Reshaping a minibinder against flagellar protein FlgN

The surface this binder covers on FlgN, a flagellar protein from Clostridia, is a helical patch of leucine, isoleucine and valine side chains bordered by charged residues. The binder is a helical miniprotein of 75 residues. Every structure and every verdict on binding here comes from prediction, not measurement.

Target sequence: METADNVYFAELIDELNNELSIYKELLSIAGKKTDILIKGNVKVLSEITGIEQDLVLKLGRIEARRFDIVKQIASFYKKDVSDVNASFFESILPPEELARFTRVFHELKNVLAELEHKNNTNEKLIKRALDYIKFSLEVITEAGKETSVYDARGKNSGEGALRLIDKKA

Starting binder: MKKKTNIEKIFEIAEEGLESGGLTEENIEFLIALLKKFDFNGLKSKKAIKKYKKQRKEIIKQLEKRLKEYKEEEN

Predicted complex (target, then binder):
Amino acid sequence: METADNVYFAELIDELNNELSIYKELLSIAGKKTDILIKGNVKVLSEITGIEQDLVLKLGRIEARRFDIVKQIASFYKKDVSDVNASFFESILPPEELARFTRVFHELKNVLAELEHKNNTNEKLIKRALDYIKFSLEVITEAGKETSVYDARGKNSGEGALRLIDKKA
Amino acid sequence: MKKKTNIEKIFEIAEEGLESGGLTEENIEFLIALLKKFDFNGLKSKKAIKKYKKQRKEIIKQLEKRLKEYKEEEN
Repeated sequence: METADNVYFAELIDELNNELSIYKELLSIAGKKTDILIKGNVKVLSEITGIEQDLVLKLGRIEARRFDIVKQIASFYKKDVSDVNASFFESILPPEELARFTRVFHELKNVLAELEHKNNTNEKLIKRALDYIKFSLEVITEAGKETSVYDARGKNSGEGALRLIDKKA
Repeated sequence: MKKKTNIEKIFEIAEEGLESGGLTEENIEFLIALLKKFDFNGLKSKKAIKKYKKQRKEIIKQLEKRLKEYKEEEN
């Protein structure tokens, strides 16, 4: 009875679920990216990069809609947008709707933490690949500039940096 | 340490490789994939982002040209 209009909160929860779905897809992509980086399959990496970019664009549109709904809620209750937080929702939502909101937020927090972890792992793999390429270029440049008479070093440009990630020590 | 961004490292490697001719086709494809997908959300300066996006566009163009040259030499 205290909530005069639940339409805004239903829309907010719907957009939060849409956002969660996109983050779950991004998490799946991040997992596949780890495997691709280990195996050195550059062609598949390029394809998965395109899918990831499309998901990020969808996420941006969902977040914009969610922000607009938050603005509408803030306006309706005569609050600043910054005041529309967890404490605010605890004060105005019926228990059943608060539970739905809390569950979606909890799932979002967990997926975001997993995604951050996967992205950090993938960043480390990418940095290792980049370091190998840089080292290979430095070896080639040093041999070409200095007067040293070098035999083949045993590593050549035929092996990509991604294959070194895949190789055993 | 913390001052060099990941994209600046990618730019450095790509530029050094293009000058030396030491990049393999696989290296070029890898660098292009990283550059096209690079996420600028960690950067705070809009001016830096605009500069990096311009530099990224130029480097991708040069990498794609070199890749095309490799494929033409194969024929």

Each variant makes its swaps in the incumbent, the best binder so far, and is compared with it.

Do p.Lys9Leu, p.Ile10Thr and p.Leu23Ala weaken predicted binding? Yes, greatly, and the starting design stays. Binder Lys9 forms a salt bridge with target Asp131, while binder Ile10 and Leu23 rest on target Leu130 and Leu137, respectively. The variant cannot be placed reliably on FlgN. Losing the charge pair along with hydrophobic bulk is a plausible cause, though no single swap can be blamed.

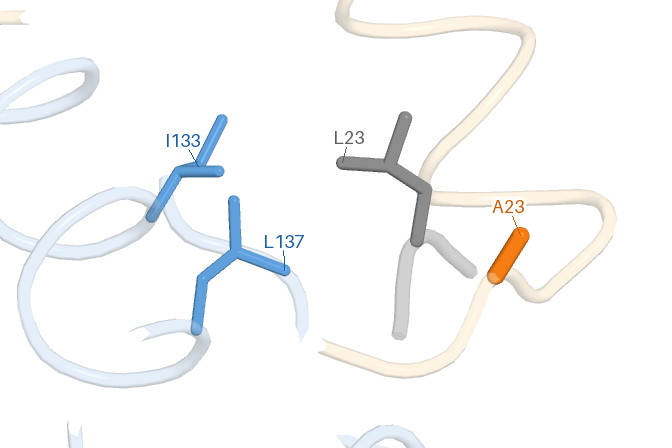
The p.Leu23Ala swap, laid onto the earlier pose, with the old side chain gray, the new one orange, and target Ile133 and Leu137 blue. Throughout, dashed lines are the polar contacts of just the one model drawn; some don't hold up in repeat predictions, and the text doesn't count them.

Are p.Ile13Leu and p.Gly17Phe expected to loosen or tighten the binder's grip? To loosen it, so both are dropped. In the first helix, binder Ile13 sits against target Leu130, Ile133 and Lys134, and binder Gly17 grazes target Leu137. The variant docks differently: its leucine meets target Val42, Tyr132 and Ile133, and its phenylalanine covers target Val42, Ala129, Leu130 and Ile133. The new ring may compete for the patch that binder Phe30 otherwise occupies.

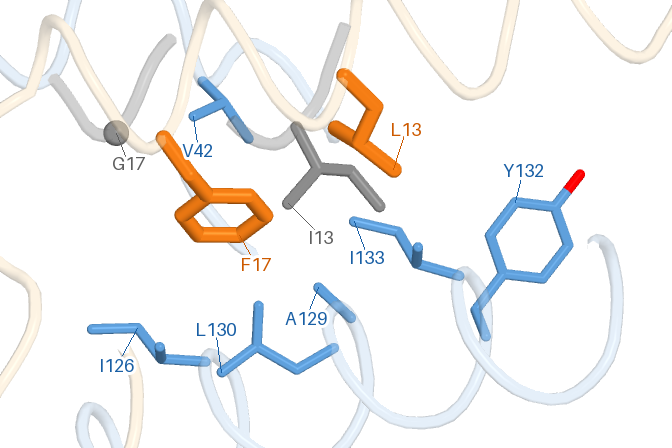
The p.Ile13Leu and p.Gly17Phe swaps near target Val42, Leu130, Tyr132 and Ile133, with the old binder laid onto the new pose.

Which word fits modelled binding with p.Glu12Trp, p.Ile13Lys and p.Phe30Tyr: stronger or weaker? Weaker, by far, and the incumbent stands. Binder Glu12 pairs with target Lys134, and binder Phe30, in the second helix, nestles among target Val42, Leu45, Ala129, Leu130 and Ile133. No trustworthy arrangement emerges after the swaps. Burying a charge at binder position 13 and a hydroxyl at 30 is probably costly, as may be losing the salt bridge.

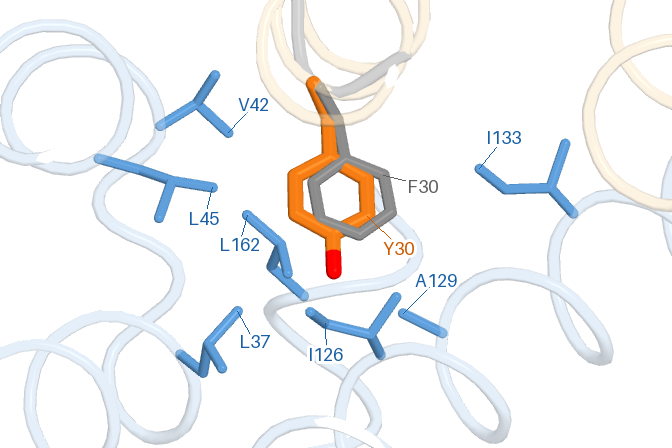
The p.Phe30Tyr swap, laid onto the earlier pose, near target Val42, Leu45, Ala129 and Ile133.

Is the variant with p.Asn6Lys and p.Phe30Leu predicted to bind more strongly? No, far more weakly, and it is discarded. Binder Asn6 only brushes target Glu123 and Lys127, whereas binder Phe30 is central. The variant's placement is uncertain, but leucine may underfill the ring's space, and the new lysine may repel target Lys127.

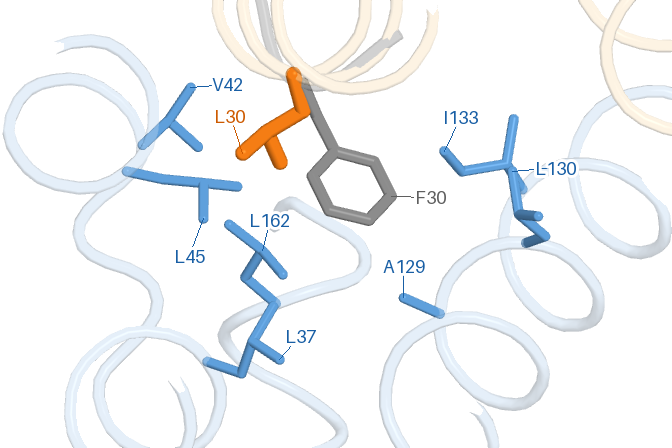
The p.Phe30Leu swap, laid onto the earlier pose, near target Val42, Leu45, Leu130 and Ile133.

Relative to the incumbent, would p.Leu34Phe and p.Lys37Asn be expected to raise or lower binding? Lower it, most likely, so neither is kept. Binder Leu34, in the second helix, lies against target Ile126 and Leu130, but phenylalanine keeps only Ile126. The new asparagine meets target Thr49 as the lysine does, and binder Asn6 gains contact with target Leu130. The rigid ring perhaps fits less well than leucine.

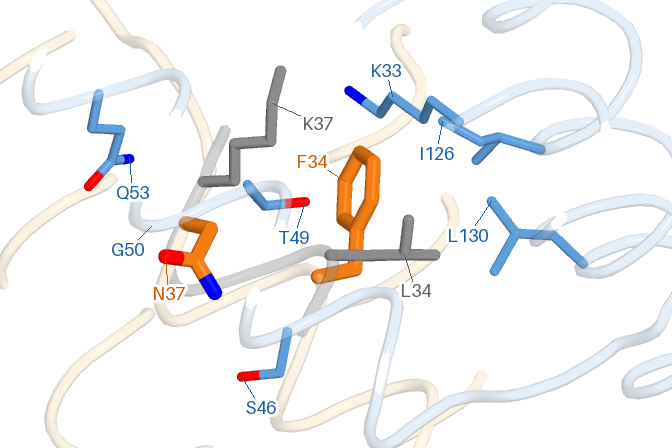
The p.Lys37Asn and p.Leu34Phe swaps with target Thr49, Ile126 and Leu130.

Do p.Ile13Tyr and p.Ala33Tyr tend to improve or spoil predicted binding? They spoil it badly, leaving the incumbent in place. Binder Ile13 already lies on the hydrophobic patch, and binder Ala33 sits against target Ser46. With tyrosines there, no dependable docking is found, which suggests that at least one site lacks room for a large ring.

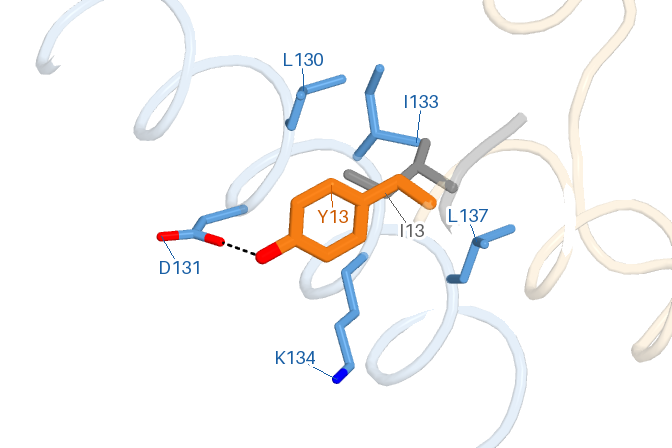
The p.Ile13Tyr swap with target Leu130, Ile133 and Lys134.

Do p.Leu23Gln, p.Leu31Arg and p.Lys37Phe weaken computed binding? Yes, severely, and all are dropped. In the incumbent, loop residue Leu23 covers target Leu137, binder Leu31 skims target Leu130, and binder Lys37 leans on target Thr49. The variant has no convincing bound position. Replacing both leucines with polar residues could disturb the interface, the binder's own core, or both.

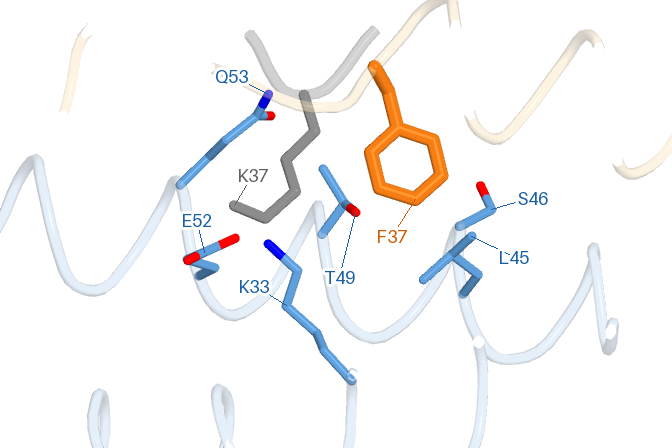
The p.Lys37Phe swap with target Lys33, Thr49 and Gln53.

Should p.Asn27Glu and p.Glu29Gln weaken or strengthen the modelled grip? Weaken it, sharply, so the incumbent remains. Binder position 27 touches target Ile133 before and after, while binder position 29 goes from glancing to fuller contact with target Val42. The binder shifts, but these contacts do not explain so large a loss.

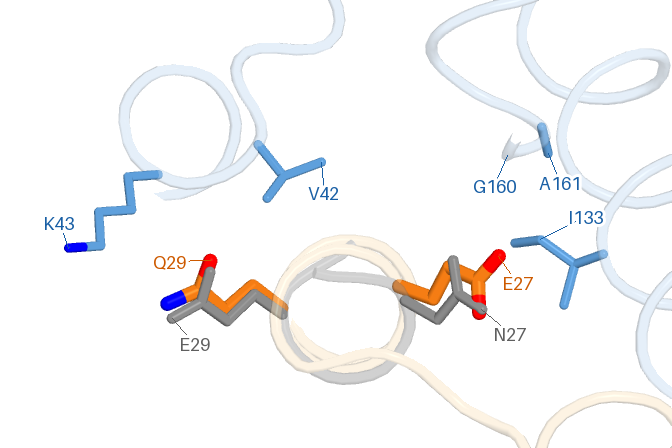
The p.Asn27Glu and p.Glu29Gln swaps with target Val42, Lys43 and Ile133.

Stronger or weaker: which describes predicted binding with p.Glu16Leu and p.Phe30Trp? Much weaker, and the variant is set aside. Binder Glu16 only just reaches target Leu137, and the new contacts cannot be assigned with confidence. Tryptophan may be too large for the hollow that holds binder Phe30, although the companion swap could contribute.

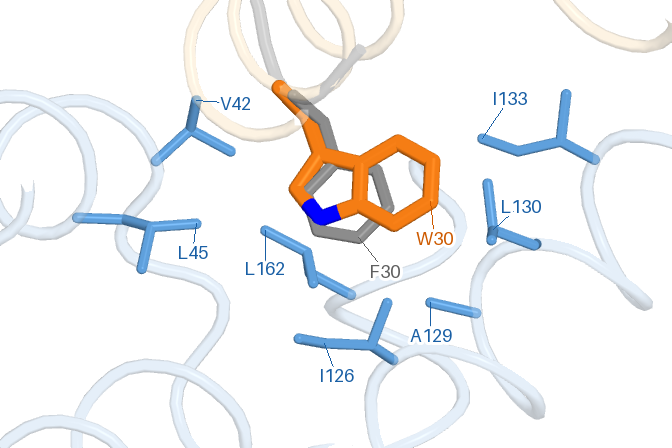
The p.Phe30Trp swap, laid onto the earlier pose, near target Val42, Leu45, Ala129 and Ile133.

Is the variant with p.Asn27Glu, p.Lys36Arg and p.Lys37Ala predicted to bind more strongly? Yes, and it becomes the incumbent. Binder Glu27 and Ala37 keep the contacts with target Ile133 and Thr49, and binder Arg36 grazes target Gln53 where lysine has no steady partner. As the binder shifts, its Thr5 hydrogen-bonds to target Glu123, its Ile10 eases off target Leu130, and its Lys9 nears the like-charged target Lys127. Since p.Asn27Glu also appears in a heavy loss, the accompanying swaps seem to matter.

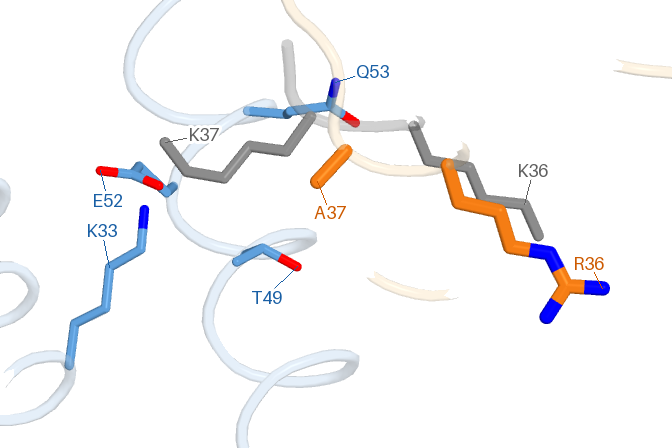
The p.Lys37Ala and p.Lys36Arg swaps with target Lys33, Thr49, Glu52 and Gln53.

Would p.Lys4Asn and p.Lys9Phe be expected to raise or lower binding? Neither; it likely stays about the same, and they are not adopted. Binder Phe9 lies along target Lys127, Leu130 and Lys134, shedding the lysine's repulsion but also its salt bridge to target Asp131. Target Glu123 loses its light touch with binder position 4 and its hydrogen bonds with binder Thr5. Gains and losses plausibly cancel.

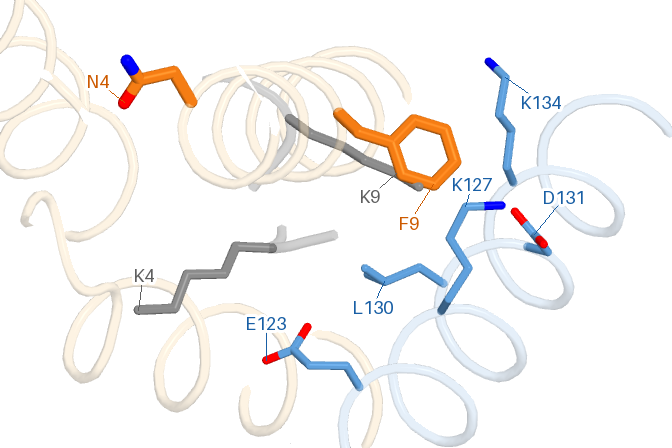
The p.Lys9Phe and p.Lys4Asn swaps with target Glu123, Lys127, Leu130, Asp131 and Lys134.

Do p.Ile10Ala and p.Asp39Asn improve or spoil modelled binding? They improve it, and both carry forward. Binder Ala10 settles on target Leu130, which the isoleucine scarcely reaches, and binder Asn39, in a loop, brushes target Glu52 and Asn119 where aspartate has no lasting contact. In the shifted pose, binder Asn6 hydrogen-bonds to target Glu123 and rests on target Lys127, while binder Glu27 hydrogen-bonds to target Ser136. The binder's Thr5 bonds and Glu12 salt bridge are lost. A smaller side chain may let the first helix sit closer, and a neutral amide may be easier to hold near target Glu52.

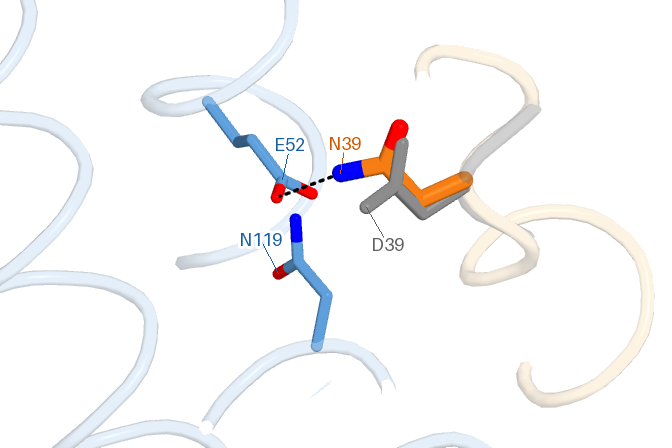
The p.Asp39Asn swap near target Glu52 and Asn119, with the old binder laid onto the new pose.

Do p.Asn6Tyr, p.Lys9Ile and p.Glu19Arg weaken predicted binding? Yes, so none is retained. Binder Tyr6 spreads over target Glu123, Ile126, Lys127 and Leu130 but lacks asparagine's hydrogen bond. Binder Ile9 meets target Lys127 and Leu130, and binder position 19 stays clear of the target. The binder moves, gaining contacts with target Ile133 and Thr49 but losing others with target Ala129, Lys33 and Ile126. The added bulk may unseat the second helix and the loop after it.

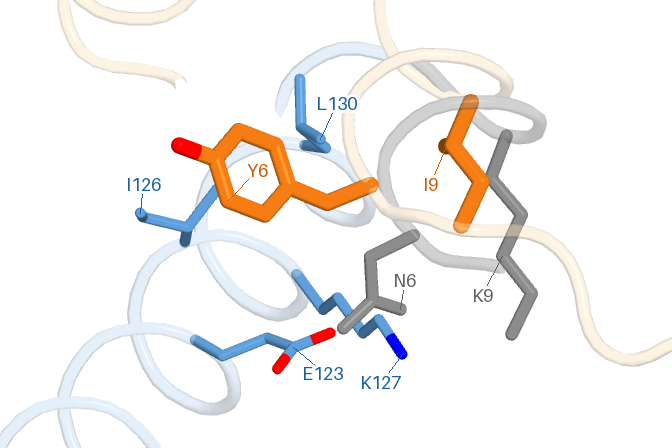
The p.Asn6Tyr and p.Lys9Ile swaps with target Glu123, Ile126, Lys127 and Leu130.

Will p.Asn6Gln and p.Glu29Arg weaken or strengthen the computed grip? Weaken it, and the incumbent holds. Binder Gln6 hydrogen-bonds to the backbone of target Glu123 and leans on target Ile126 instead of Lys127, while binder position 29 still just skims target Val42. The pose adjusts, adding contacts with target Ile133 and a salt bridge to target Lys134, but giving up hydrogen bonds to target Ser136 and Lys33 and contact with target Ala129. The longer amide may push the binder out of register.

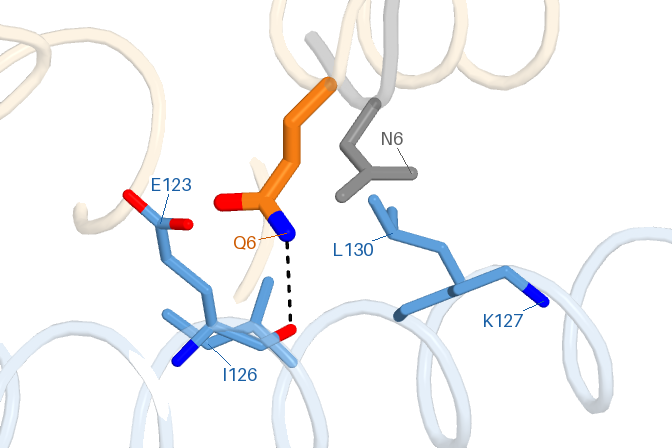
The p.Asn6Gln swap with target Glu123, Ile126, Lys127 and Leu130.

Is predicted binding with p.Lys9Leu and p.Phe38Leu stronger or weaker? Stronger, and both are kept. Binder Leu9 replaces a like-charge encounter with nonpolar contact along target Lys127 and Leu130. Binder Leu38 keeps phenylalanine's contact with target Ile126, though not with Leu130. Binder Asn6 gains a hydrogen bond to the backbone of target Glu123 and contact with target Leu130, and the binder's Glu12 salt bridge returns, while its Ala37 loses a backbone bond to target Lys33. Relief of repulsion may help, but hydrophobic residues at binder position 9, leucine included, bring no gain in earlier variants, so context evidently counts.

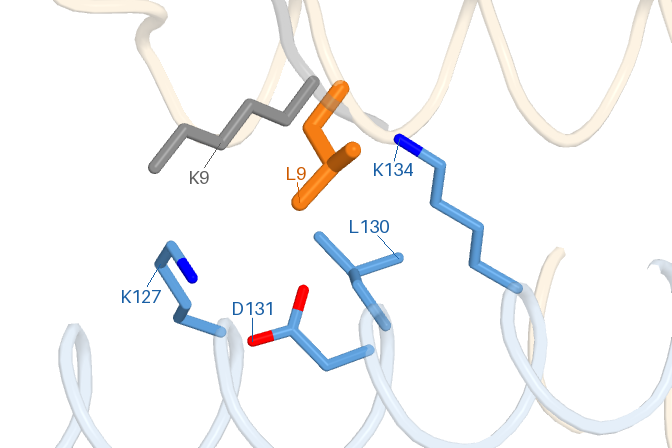
The p.Lys9Leu swap with target Lys127, Leu130, Asp131 and Lys134.

This variant is the best overall, with a confidently modelled interface and far stronger predicted binding than the start. It carries p.Lys9Leu, p.Ile10Ala, p.Asn27Glu, p.Lys36Arg, p.Lys37Ala, p.Phe38Leu and p.Asp39Asn.

Final binder: MKKKTNIELAFEIAEEGLESGGLTEEEIEFLIALLRALNFNGLKSKKAIKKYKKQRKEIIKQLEKRLKEYKEEEN

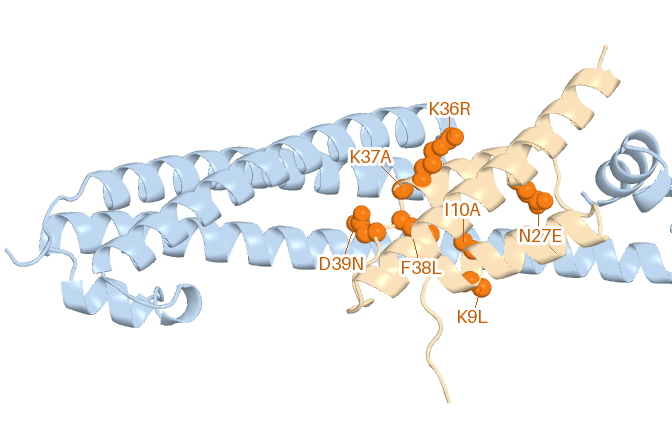
The whole final complex, with the target pale blue, the binder pale orange, and side chains that differ from the start as orange spheres.

The predictions favor a closely sized hydrophobic center. Binder Phe30 lies on target Gly40, Val42, Ala129 and Ile133, while binder Leu9, Ala10, Ile13 and Leu34 surround target Leu130. Binder Leu23, Ala33, Leu38 and Tyr70 extend the cover to target Leu137, Leu45, Ile126 and Ile165, respectively. At the rim, they favor matched polar groups: a short amide at binder position 6 for target Glu123, glutamate at 12 for target Lys134, and glutamate at 27 for target Ser136 and Lys168.

They disfavor variants that replace binder Asn6, Ile13, Leu23, Glu29 or Phe30, or that put large rings at binder positions 17, 33, 34 or 37. Because every swap is tried alongside others, these preferences remain inferences from combinations.